# A minibinder against a tRNA-specific adenosine deaminase

A tyrosine stands out from a helix of the tRNA-specific adenosine deaminase of Candidatus Hamiltonella defensa, and a 65-residue minibinder closes around it. The binder's helices lie against that target helix, while a long binder loop runs beside a neighbouring strand.

Target sequence: MNIKTLPAPDSELDHHYWMRHALSLAEQAQASGEVPIGAVVVVNNQSIGEGWNQSVMCHDPTAHAEIIALRQAGRHQKNYRLVNATLYVTLEPCMMCVGAIMHSRIRGLVYGAPDPKKGGVAFLTRMMNIQVKRIDIKTDVLSQTCSRMLVDFFQQRRREQKAQVLKK

Starting binder: MSELERLLAEKARELGFSEEEAREIAEDMAPRYSLTMNDEQFAEFVAEVMGEDYLRLMLERRRAQ

The predicted pose of the binder on its target:
């Protein structure tokens, strides 16, 4: 049997797949010494934009995984309005990225780990109540895996910083 | 069968899936492809990162439809 129609991206099995895909992108950020955050923009169960955090490497404070993925998706679709898309990201987007997400008019946002310190989704919900109604938001997809990657990264950075101080 | 589908089926057979199961996996996964990974990397991602447990759940969903 050959089924050409892809399942809707909002099924739990497909959310698992796309968050794993985003985690593989986060690993590329980690390999470059960047905060390990990955993002993928999906339409009809196909990737149309992929990104990982590159702020240090690109010397660009806006080079977040979400921004990079949204830019690639816009080029791919030849349209900045991504109305049928879902963005998967391993960490709750910050305020900057929430703004970009809203401008993209995407249908869905799925994130893995909450960011209680810098997360912008709670702020969006409180301040932009009407706008949030247009975005289907799902959280806690592979949240333990996403959180562990971040915890491991910052623990490793702390060990490296401690080792550098001891060399004095 | 596309080159990517062939590679995906090969990886699935290496995991122990039957020939029929491997073809079903290739059909479902090839359309997802990656904009960052090449075909070999994507097939390795499906086989090694998603792994056998995910692929069995996907086949179960396919058969329930």

The tyrosine is target Tyr17, and around it sit binder Met29, Arg32, Phe45, Met50 and Tyr54. Each step makes one or more changes to the best binder so far, the baseline, and is compared with it. All structures and effects on binding are computed, and none has been tested by experiment.

## Along the target's tyrosine helix

The first step is Phe45Leu, in the binder's third helix, where the phenyl ring rests against target Tyr17, Arg20, His21 and Ser24. The change is expected to reduce affinity sharply, and the baseline stays. Leucine reaches only His21. Binder Val49 now meets target Arg20, but other contacts go, including the salt bridge from binder Arg61 to target Asp14. A short, branched side chain probably cannot cover the surface that the flat ring does.

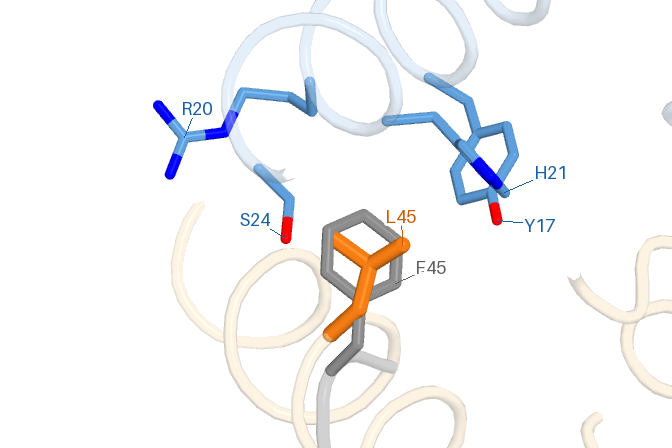
Phe45Leu beside target Tyr17, Arg20, His21 and Ser24, with the old side chain in gray, the new one in orange and target residues in blue. Throughout, dashed lines are the polar contacts of just the one model drawn; the description keeps to bonds found in a majority of the models.

Next, Val49Leu comes together with Arg61Gln. Val49, in the third helix, only grazes target Arg20, while Arg61, in the fourth, lies against Leu13 and pairs with Asp14. The variant comes out far behind in the prediction, with no reliable placement on the target. Losing the charge pair may contribute, as may the extra bulk at position 49, but the effects cannot be separated.

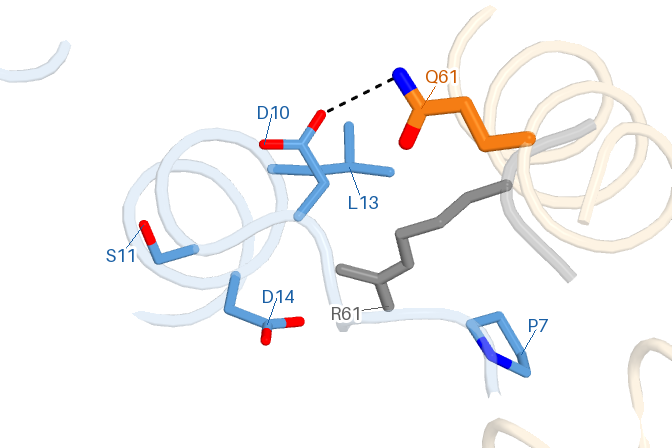
Arg61Gln with target Asp10, Leu13 and Asp14.

Phe45Met again replaces the ring that spans target Tyr17, Arg20, His21 and Ser24. The modelled interaction gets weaker. Methionine, like leucine, keeps only His21, and binder Thr36 again loses touch with target Leu25. Hydrophobic character alone seems insufficient here, though the longer, more flexible chain costs less than leucine does.

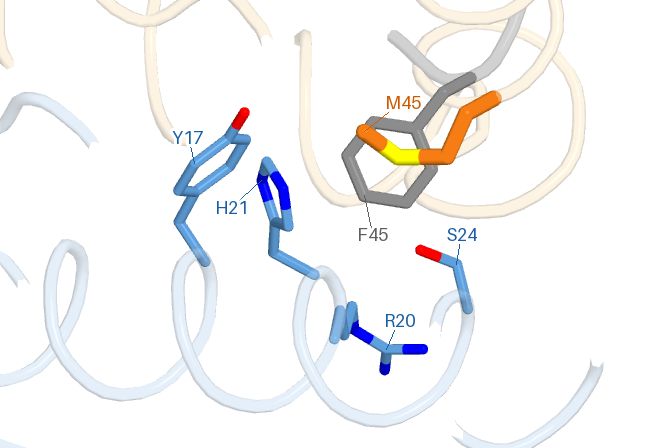
Phe45Met against target Tyr17, Arg20, His21 and Ser24.

## The binder's loop and the helices around it

In the loop, Arg32Val replaces a side chain that forms a salt bridge with target Asp14 and lies along Tyr17, Trp18 and Asn45. Predicted affinity falls steeply, and the binder no longer settles into a clear position. Arginine offers a long stem for packing and a positive tip for the carboxylate, and valine presumably substitutes for neither.

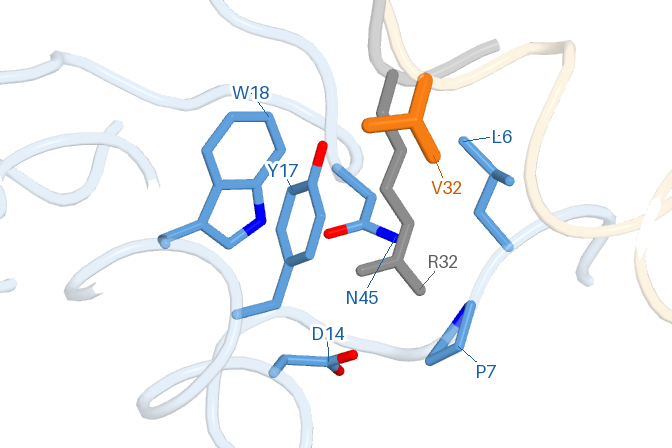
Arg32Val among target Asp14, Tyr17, Trp18 and Asn45.

The following step combines Met29Glu and Met37Phe. Met29, in the second helix, leans on target Tyr17, and Met37, in the loop, on His21. Together the changes are expected to reduce affinity. Glu29 hardly reaches the tyrosine, Phe37 lies against Ser24, Leu25 and Gln28 instead of His21, and binder Arg61 slips off target Leu13. A carboxylate is likely a poor cover for an aromatic ring, although either change could be responsible.

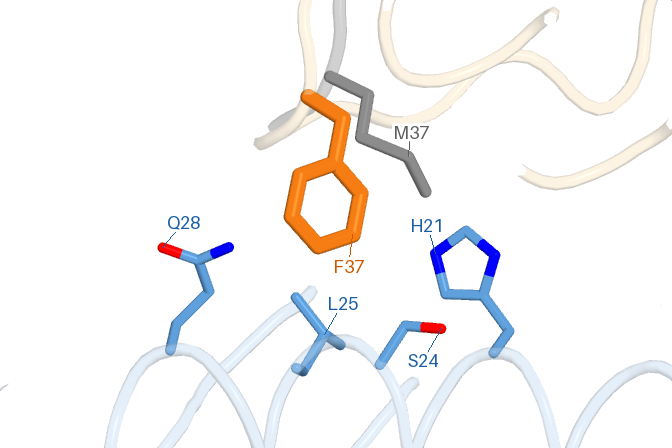
Met37Phe near target His21, Ser24, Leu25 and Gln28.

Leu35Asn and Thr36Val alter the stretch of loop beside the target's strand. Leu35 contacts target Ile48, Gly49, Glu50, Gln72 and His76, and Thr36 contacts Leu25 and Trp52. Both make backbone hydrogen bonds to Glu50, and the threonine adds a side-chain bond. The modelled interaction gets much weaker, leaving no trustworthy bound arrangement. Putting a polar amide where leucine packs is a plausible cause, but the threonine hydroxyl disappears in the same step.

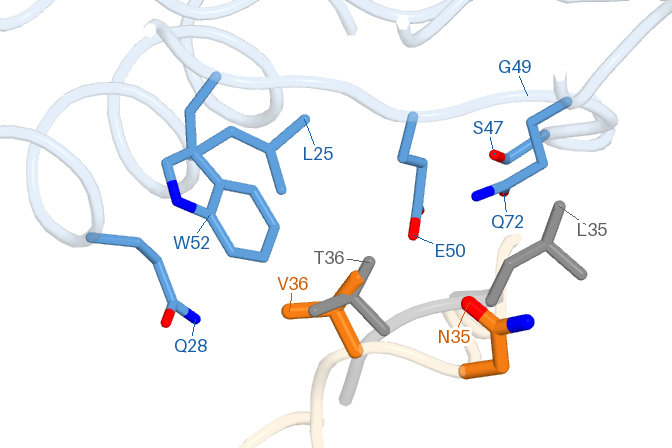
Leu35Asn and Thr36Val with target Leu25, Gly49, Glu50, Trp52 and Gln72.

Arg61Leu changes, on its own, the fourth-helix arginine that touches target Leu13 and pairs with Asp14. It comes out behind in the prediction. Leucine merely brushes Pro7 and Leu13, and the backbone hydrogen bond from binder Pro31 to target Gln46 is lost. This position appears to benefit from reach and positive charge, which also fits the earlier glutamine variant.

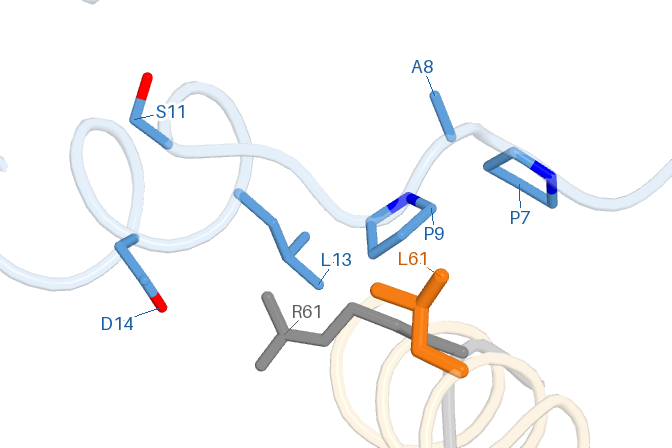
Arg61Leu beside target Pro7, Leu13 and Asp14.

Glu27Tyr arrives with Thr36Arg. Glu27, in the second helix, has no lasting contact with the target, whereas Thr36 sits against Leu25 and Trp52 and bonds to Glu50. Expected affinity is about the same, and neither change is kept. Tyr27 stays clear of the target. Arg36 retains the backbone bond to Glu50, hydrogen-bonds to Ser24 and lies along Ser24, Leu25 and Gln28. Elsewhere, hydrogen bonds form to target Tyr17 and Leu13, and the one to Gln46 goes. The gains and losses may simply cancel.

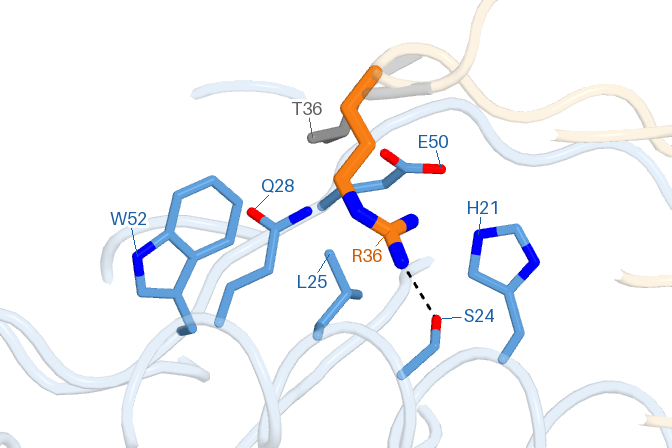
Thr36Arg with target Ser24, Leu25, Gln28, Glu50 and Trp52.

## Around target Leu13, Tyr17 and Arg20

Phe42Val shrinks a third-helix residue that only skims target Tyr17. The prediction puts it far behind. Valine makes no steady contact, and in the loop, binder Leu35 and Thr36 lose their packing against target Glu50 and Leu25, respectively. The ring's own contact hardly explains so large an effect, so it may instead support the binder's fold and hold the loop in place.

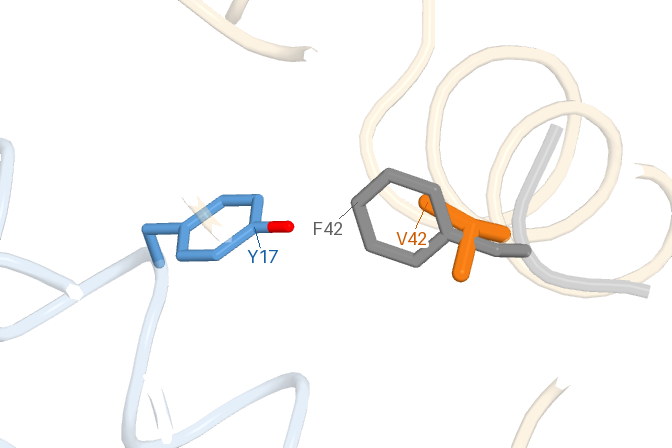
Phe42Val near target Tyr17.

Tyr54Phe and Leu57Ala both fall in the fourth helix, where Tyr54 touches target Leu13 and Tyr17, and Leu57 touches Leu13. The pair is expected to enhance affinity, and both changes enter the baseline. The new residues keep the same partners, and binder Met58 now reaches Leu13 too, though the bond from Pro31 to target Gln46 is lost. Trimming a hydroxyl and a branched side chain may let the helix settle more snugly, but neither change can be credited alone.

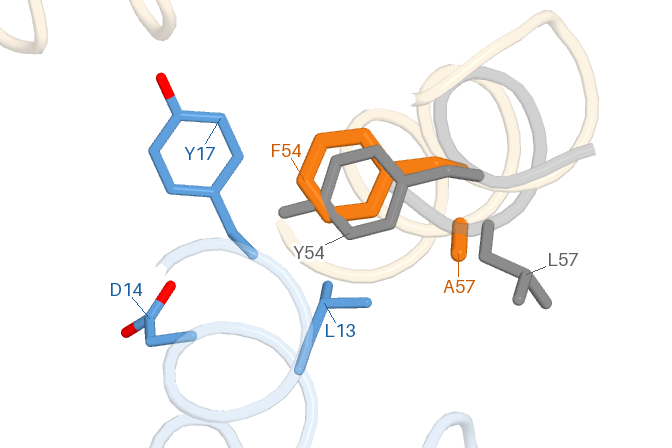
Tyr54Phe and Leu57Ala against target Leu13, Asp14 and Tyr17.

On this baseline, Met50Gln replaces a third-helix methionine that rests on target Tyr17 and Arg20. The modelled interaction weakens greatly, and the binder's position becomes uncertain. Glutamine is of similar length, so the likely problem is a polar amide where a nonpolar chain used to pack.

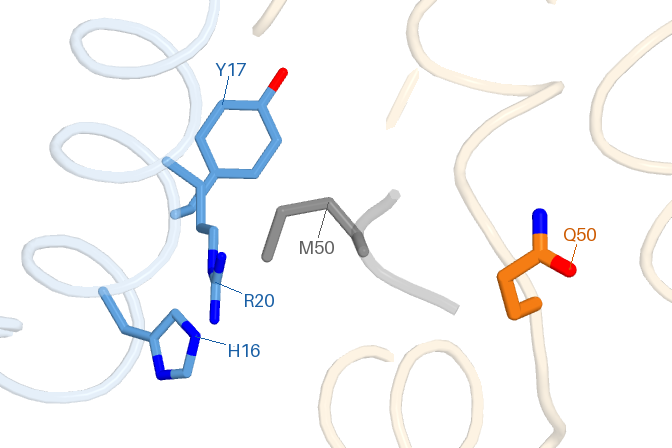
Met50Gln, laid onto the baseline's pose, with target His16, Tyr17 and Arg20.

Met50Asp puts a negative charge at that same contact with target Tyr17 and Arg20. A large loss of affinity is predicted, again without a dependable bound structure. Any attraction to Arg20 apparently fails to repay the lost packing and the cost of stripping water from a carboxylate.

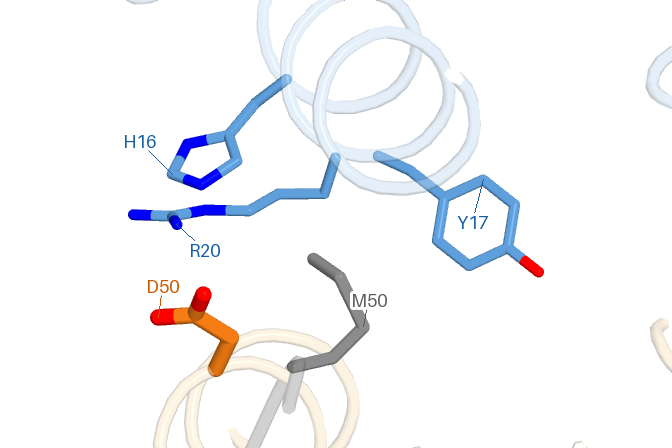
Met50Asp, superimposed on the baseline's pose, beside target His16, Tyr17 and Arg20.

Met37Phe and Phe45Leu then appear together. In the current baseline, Met37 only brushes target His21 and Ser24, while Phe45 still covers Tyr17, Arg20, His21 and Ser24. The combination comes out far behind in the prediction and cannot be placed with confidence. Since Phe45Leu alone is costly in the starting design, the simplest reading is that a ring at position 37 does not replace the one at 45.

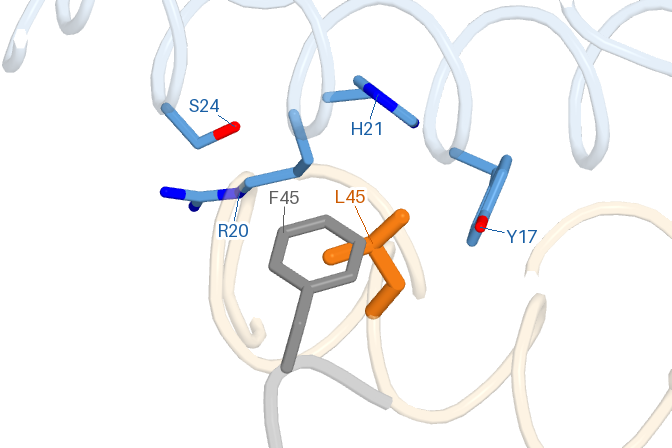
Phe45Leu, laid onto the baseline's pose, with target Tyr17, Arg20, His21 and Ser24.

## The rim and the centre of the site

Gln65Asn shortens the binder's C-terminal residue, which hydrogen-bonds to target Asp10. Predicted affinity is essentially unchanged, so the baseline keeps glutamine. Asparagine scarcely reaches Asp10, which suggests that this peripheral bond is worth little.

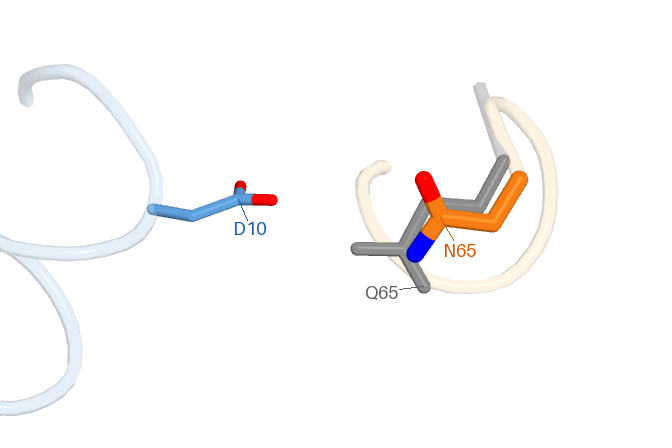
Gln65Asn next to target Asp10.

Phe45Tyr adds a hydroxyl to the ring lying on target Tyr17, Arg20, His21 and Ser24. This is expected to reduce affinity severely, and no well-defined complex emerges. The hydroxyl may lack room or a hydrogen-bonding partner. Taken with leucine and methionine, the result points to a site closely matched to a plain phenyl ring.

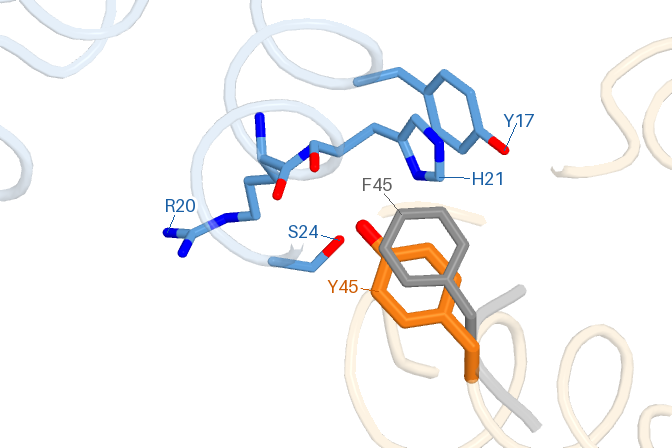
Phe45Tyr among target Tyr17, Arg20, His21 and Ser24.

Met29Ser and Phe54Glu change residues that both lean on target Tyr17, with Phe54 also touching Leu13. The modelled interaction gets far weaker, and the binder has no convincing placement. Probably a small polar group and a charged one leave this nonpolar patch poorly covered, though the share of each is unknown.

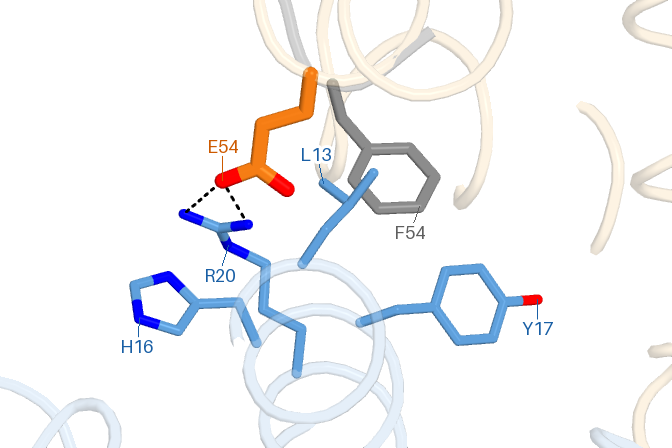
Phe54Glu with target Leu13, His16, Tyr17 and Arg20.

Arg32Leu returns to the loop arginine that pairs with target Asp14 and lies along Tyr17, Trp18 and Asn45. It falls far behind in the prediction, with its binding geometry unresolved. Leucine offers more nonpolar surface than valine, yet both fare badly, which suggests that arginine's length and charged tip are what count.

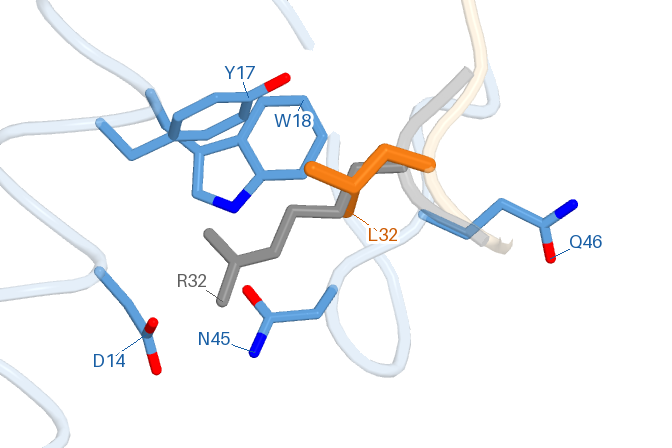
Arg32Leu, overlaid on the baseline's pose, near target Asp14, Tyr17, Trp18 and Asn45.

Tyr33Arg changes the adjacent loop residue, which makes only glancing contact with target Ser47. It is expected to enhance affinity greatly and joins the baseline. Arg33 also just grazes Ser47, while binder Ser34 gains contact with target His21 and binder Gln65 loses its bond to Asp10. These contacts do not explain the size of the gain. A better-seated loop or a favourable charge near this acidic surface is possible.

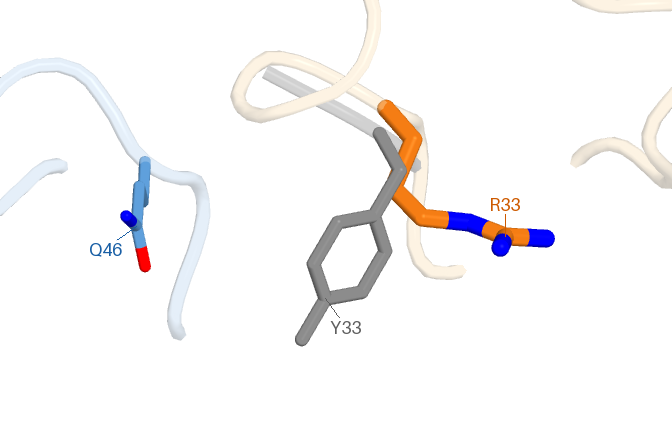
Tyr33Arg beside target Gln46.

## The interface as a whole

The best design carries Tyr33Arg, Tyr54Phe and Leu57Ala. It comes out far ahead of the start in the prediction, with a confidently modelled interface.

Final binder: MSELERLLAEKARELGFSEEEAREIAEDMAPRRSLTMNDEQFAEFVAEVMGEDFLRAMLERRRAQ

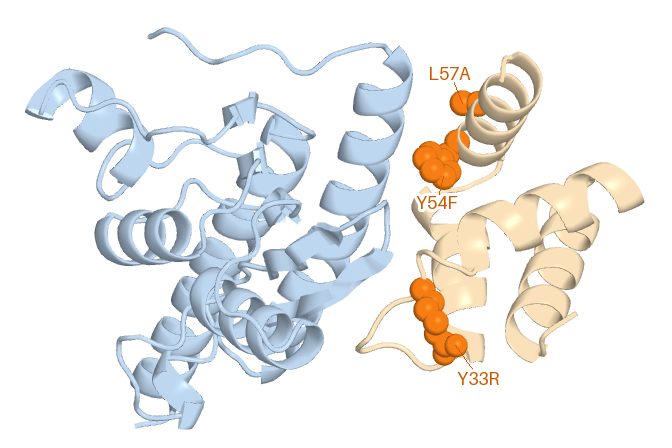
The whole final complex, with the target in pale blue, the binder in pale orange and side chains that differ from the start as orange spheres.

The predictions favour a nonpolar cover over target Tyr17 and Leu13: phenylalanine at binder position 45 and methionine at 50, supported by Met29, Met58 and the combination of Phe54 with Ala57. They favour arginine at binder positions 32 and 61, where it both packs and pairs with target Asp14. Along the strand, binder Ser34, Leu35 and Thr36 hydrogen-bond to target Glu50, though position 36 appears to accept arginine too. Arg33 and Phe42 are preferred despite little direct contact, while positions 27 and 65 seem tolerant.

The predictions argue against polar or acidic side chains in the cover over Tyr17, uncharged replacements for the arginines at Asp14, and shrinking binder Phe42. At position 45, even substitutes as close as leucine, methionine and tyrosine are expected to reduce affinity.